User: The target is a DUF3168 domain-containing protein from an Oscillospiraceae bacterium.

Target sequence: MVNDIIQGISAAAATVKNVAFYDSEAEQEFNPPCFFVQPLELDTVPQIMGQEMRMQPFDLQYFPANDEGRNSLYDLAEQLVPILRVLTLQSGQKIRGSNIKYAVQNGNLHLFVNYNVILRPSEETPQMMENLTQDQEVKE

Starting nanobody, numbered sequentially along the chain: QVQLQESGGGLVQPGGSLRLSCAASGSDFASLEIGWYRQPPGKQREWVATINFNGFTRYADSVKGRFAISRDNAKNTVYLQMNDLKPEDTAVYYCNAFRGLDNSWGQGTQVTVSS

Advisor: All structures and binding effects here are computed estimates, and none has been tested by experiment.

User: Is binding diminished in a candidate with I to L at position 34 and F to Y at position 98?

Advisor: Yes, it is predicted to be greatly diminished. In the parent, CDR1 residue I34 only grazes the target's N106, while F98 in CDR3 packs against the target's Q105, H110 and F112. The candidate has no reliable pose, and this pairing cannot separate the swaps.

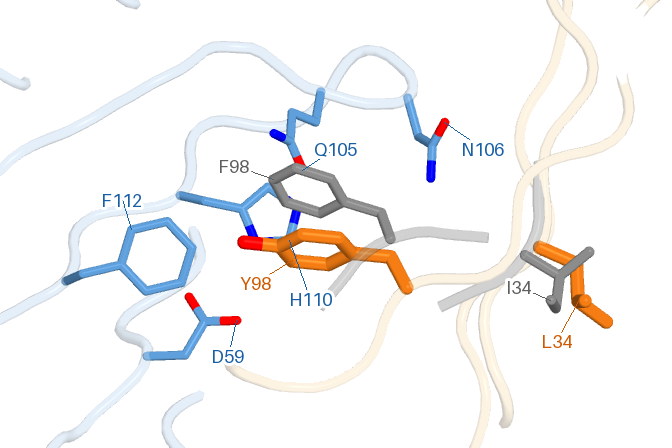
F to Y at position 98 and I to L at position 34 near target Q105, N106, H110 and F112, with old side chains gray, new ones orange and target residues blue. Here and below, any dashes link polar atoms that lie close in one sampled model; some don't hold up in repeat predictions, and the text doesn't count them.

User: What is the impact of S to Q at position 31, G to E at position 35 and F to M at position 53?

Advisor: Predicted binding strength decreases sharply. The parent's S31 makes a backbone hydrogen bond to target Q38, G35 lies just beside target N106, and F53 in CDR2 rests on target S24 and Q38. No dependable pose emerges, so the cause stays open.

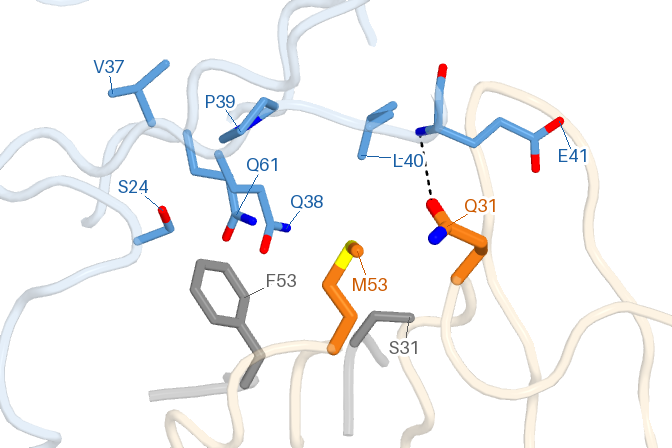
F to M at position 53 and S to Q at position 31, with target S24, Q38 and L40.

User: If the parent acquires only F to Y at position 98, which way does binding move?

Advisor: Most likely far downward, with no convincing pose. The swap adds just a hydroxyl, which suggests that this parent has trouble fitting a polar tip where its ring meets target Q105, H110 and F112.

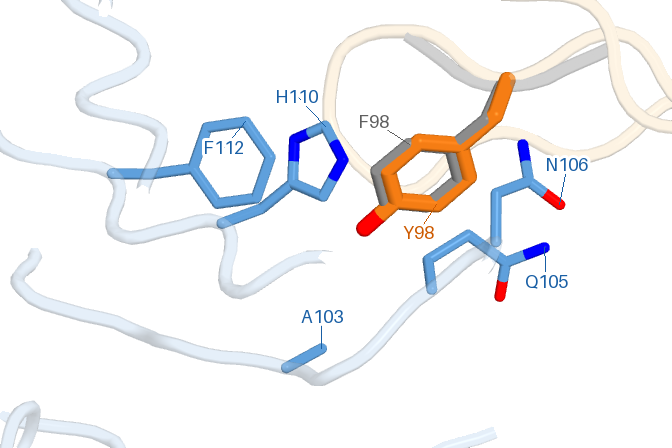
F to Y at position 98, with target Q105, H110 and F112.

User: Do I to L at position 34, L to W at position 101 and N to S at position 103 weaken binding?

Advisor: No, they are predicted to strengthen it, and this candidate becomes the parent. In CDR3, L101 packs on target K101 and F112, whereas the broader W101 also covers target Y102 and A103. S103 gives up the asparagine's hydrogen bond to target Q105, and L34 still only brushes target N106. Binder N54 and R99 also gain packing on target F30 and L40, respectively. Tryptophan's extra coverage is a plausible cause, though it is not isolated.

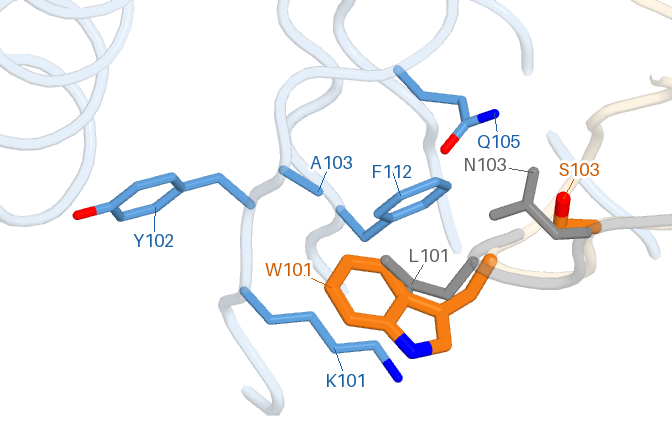
L to W at position 101 and N to S at position 103, with target K101, Y102, A103, Q105 and F112.

User: What follows from D to G at position 102?

Advisor: Decline, as predicted. Neither residue holds a lasting contact with the target, so local contacts do not explain it, though binder N54 leaves target F30. Glycine may loosen CDR3.

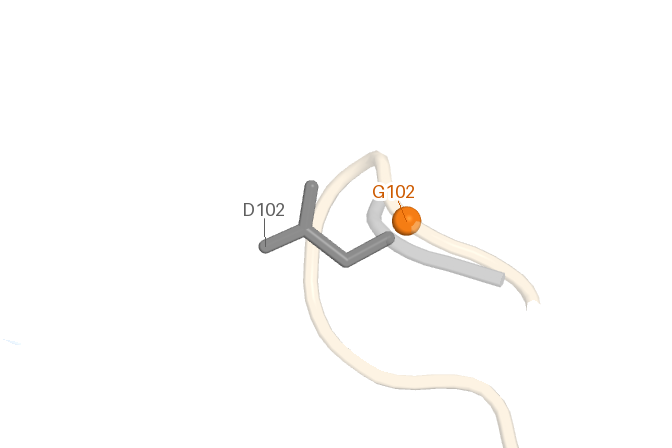
D to G at position 102, with no target residue near enough to draw.

User: With S to N at position 31, F to Y at position 56 and R to L at position 99, is the complex more or less stable?

Advisor: Much less stable in the prediction, which finds no trustworthy pose. The parent's F56 sits against a hydrophobic patch of target F30, P32 and F63, and its R99 packs on target L40 and forms a salt bridge with E41. Adding a hydroxyl at the patch or removing that charge could hurt, as could altering binder S31 beside target Q38.

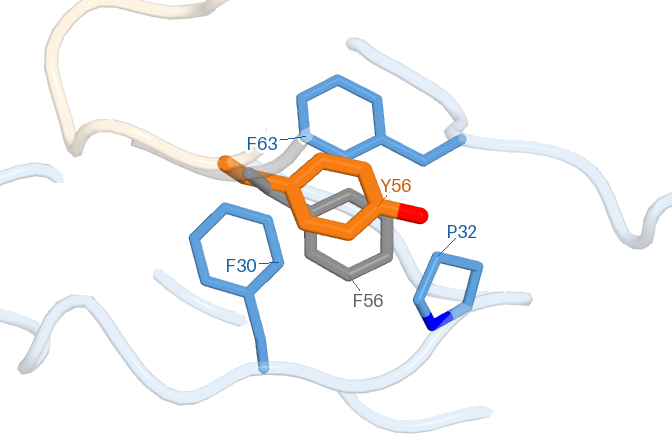
F to Y at position 56, with target F30, P32 and F63.

User: Is binding diminished by G to R at position 35?

Advisor: Yes, predicted binding falls steeply, and the pose becomes uncertain. Binder G35 sits at the edge of target N106, where there is probably no room for a long, charged side chain.

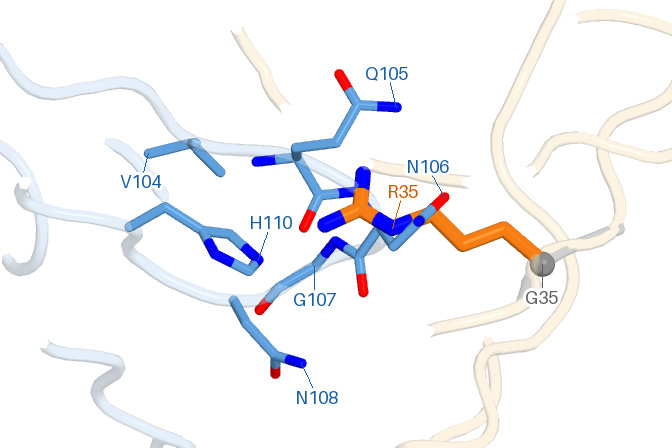
G to R at position 35, laid onto the parent's pose, with target Q105, N106 and G107.

User: Identify the impact of N to Y at position 96, G to W at position 100 and W to L at position 101.

Advisor: Computed binding strength decreases greatly, with no settled pose. The parent's N96 hydrogen-bonds to target Q105 and N106, G100 skims target L40 and F112, and W101 spans target K101, Y102, A103 and F112. The two new rings might crowd the interface while leucine covers less of it, but their shares are unknown.

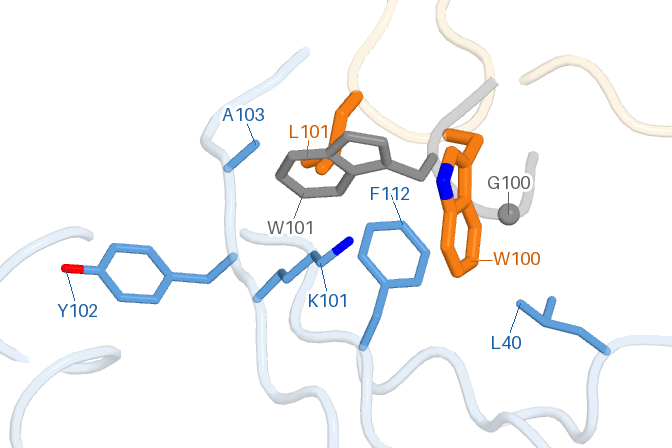
W to L at position 101 and G to W at position 100, with target L40, K101, Y102, A103 and F112.

User: Suppose the parent acquires N to M at position 52. Where does binding go?

Advisor: Upward, most likely, making this the new parent. In CDR2, N52 hardly reaches target F36, while M52 packs on target F63. A flexible, nonpolar side chain plausibly suits this aromatic surface better than an amide. Binder R99 also gains a hydrogen bond to target Q38. The predicted gain comes even though binder F53 and N54 lose packing on target Q38 and F30, and binder D61 nears the like-charged target D67.

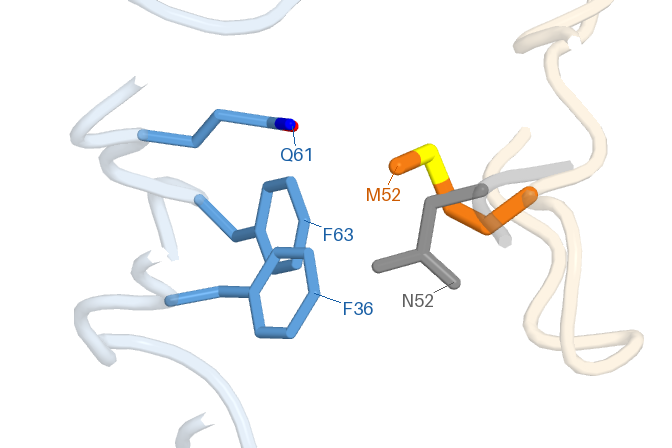
N to M at position 52, with target F36, Q61 and F63.

User: Does F to L at position 56 weaken binding?

Advisor: Yes, severely, by prediction. Leucine keeps target F30 and F63 but loses P32, and the hydrogen bond from binder R99 to target Q38 also goes. Being hydrophobic seems insufficient here, as the flat phenyl ring apparently fills the patch better.

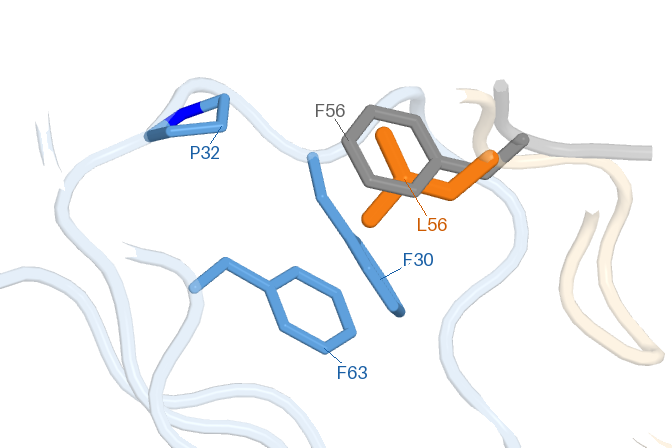
F to L at position 56, with target F30, P32 and F63.

User: Give a verdict on the consequence of T to M at position 50 and R to Y at position 99.

Advisor: Improvement, as modelled, and both swaps carry forward. M50 still packs on target N106 but lacks threonine's hydrogen bond to its backbone. Position 99 trades a hydrogen bond to target Q38 and a salt bridge with E41 for packing on target L40 and L42 and a hydrogen bond to the E41 backbone. Tyrosine may suit this stretch by offering both a ring and a polar group, though M50 could share the credit.

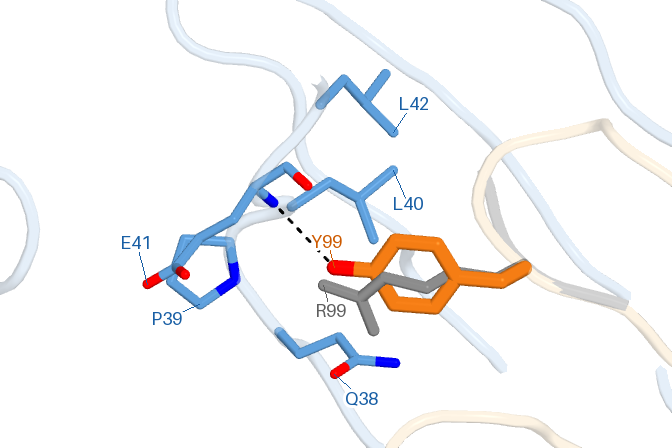
R to Y at position 99, with target Q38, L40, E41 and L42.

User: Would F to L at position 56, Y to F at position 99 and G to F at position 100 make the complex more or less stable?

Advisor: Far less stable, according to the prediction. Binder F100 gains packing on target L40, L42, P57 and F112, but F99 keeps only target L42, losing L40 and the backbone hydrogen bond. L56 again misses target P32. That swap is costly alone, so it may mask whatever the others do.

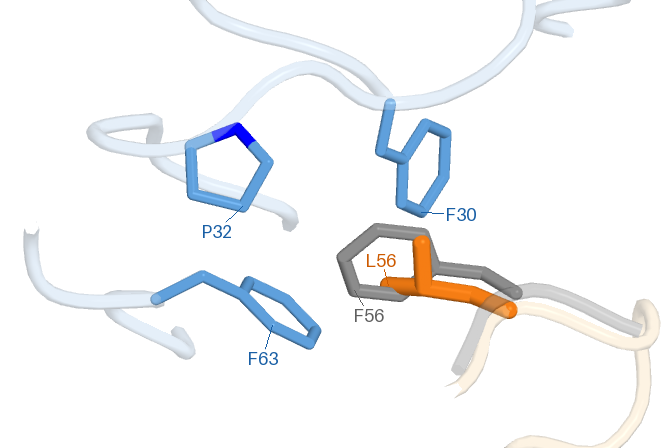
F to L at position 56, with target F30, P32 and F63.

User: Is binding diminished with E to D at position 33 and F to L at position 56?

Advisor: Yes, a large loss is predicted, and no reliable pose remains. The parent's E33 in CDR1 hydrogen-bonds to target N106 and H110, which the shorter aspartate may struggle to reach. With L56 also present, its own cost is unknown.

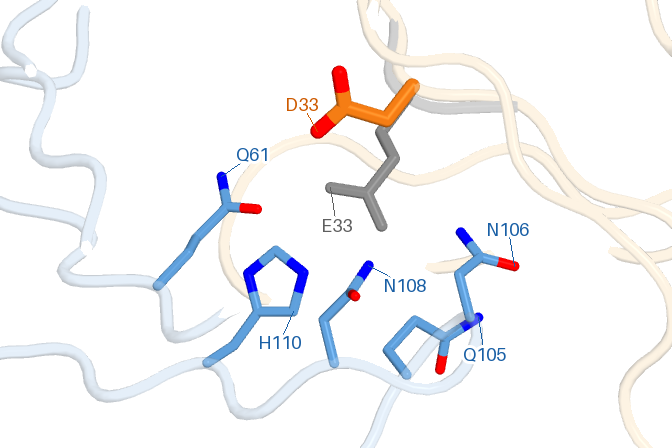
E to D at position 33, laid onto the parent's pose, with target N106 and H110.

User: What is the impact of F to Y at position 98 with D to R at position 102?

Advisor: Predicted binding strength is essentially unaffected, and the parent stays. Binder Y98 keeps target Q105 and H110 but loses F112, and position 102 still makes no stable contact. Binder W101 gains target H110 and L111, while Y99 loses its hold on target L40, E41 and L42. The cost of tyrosine at 98 thus seems to depend on context, with R102 or the inherited swaps perhaps letting CDR3 adjust.

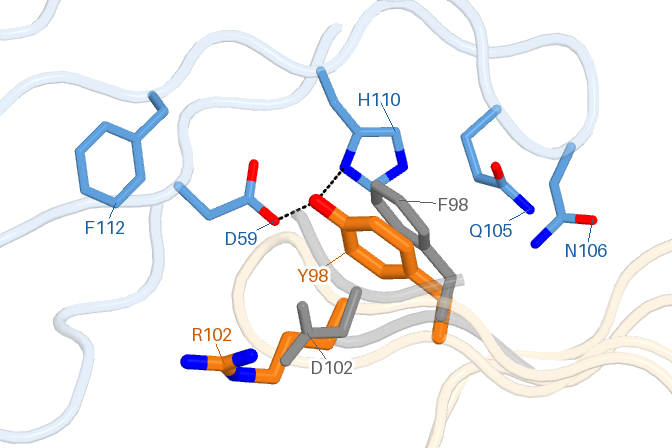
F to Y at position 98 and D to R at position 102, with target Q105, H110 and F112.

User: If the parent takes on Y to N at position 99, which way does binding move?

Advisor: Most likely steeply downward. The small, polar asparagine keeps none of tyrosine's contacts with target L40, E41 and L42. Binder W101 shifts onto target L40 and off K101, Y102 and A103, suggesting that a large residue at 99 also helps position the loop.

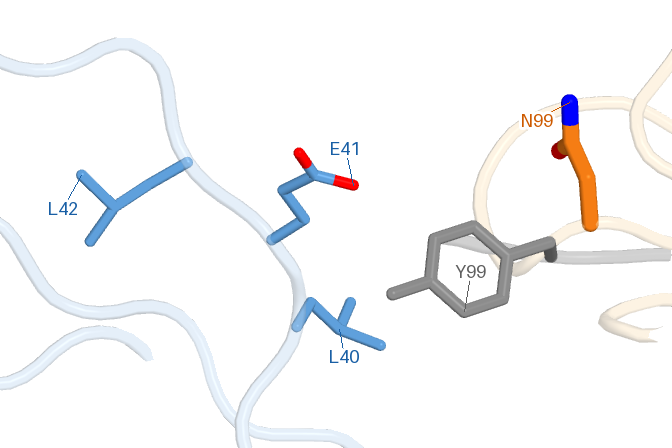
Y to N at position 99, with target L40, E41 and L42.

User: Do F to Y at position 56 and W to F at position 101 weaken binding?

Advisor: Yes, in the prediction they do. Binder F101 touches the same target residues as tryptophan, while Y56 keeps target F30 and F63 but loses P32. That points tentatively to position 56, although the smaller ring at 101 may contribute.

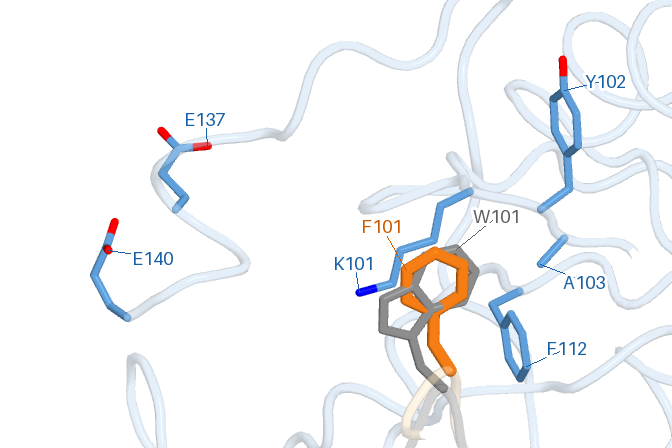
W to F at position 101, with target K101, Y102, A103 and F112.

User: Which design is best overall?

Advisor: The parent carrying L34, M50, M52, Y99, W101 and S103. It is predicted to bind far better than the starting nanobody, with a confidently modelled interface.

Its sequence: QVQLQESGGGLVQPGGSLRLSCAASGSDFASLELGWYRQPPGKQREWVAMIMFNGFTRYADSVKGRFAISRDNAKNTVYLQMNDLKPEDTAVYYCNAFYGWDSSWGQGTQVTVSS

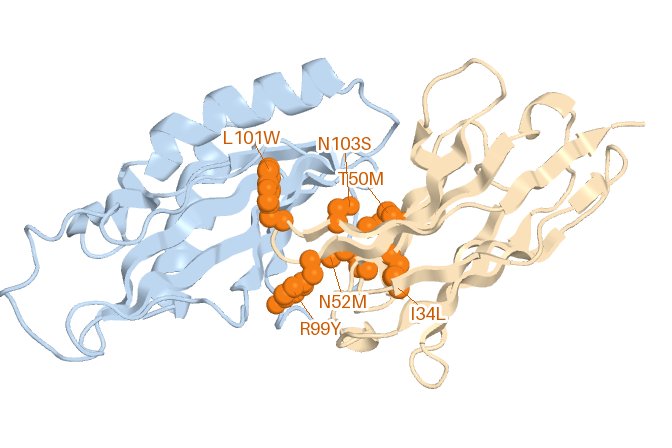
The whole final complex, with the target pale blue, the binder pale orange and side chains that differ from the start as orange spheres.

User: What does this target want from a binder?

Advisor: The predictions favor a polar center flanked by hydrophobic packing. Binder E33 and framework Y37 hydrogen-bond to target N106, with W47 and M50 packed against it and a tiny G35 alongside. Binder N96 hydrogen-bonds to target Q105, and R58 to target N108 and the backbone of P64 and G107.

On one flank, the target's F30, P32, F36 and F63 favor nonpolar partners, with methionine at binder position 52 and phenylalanine at 56. On the other, the predictions favor CDR3 aromatics: F98 against target H110 and F112, Y99 along target L40 to L42, and W101 across target K101 to A103.

The swaps to avoid are arginine at 35, leucine at 56, asparagine at 99 and glycine at 102, each of which lowers predicted binding alone. Tyrosine is suspect at 56 and risky at 98, depending on the rest of the binder.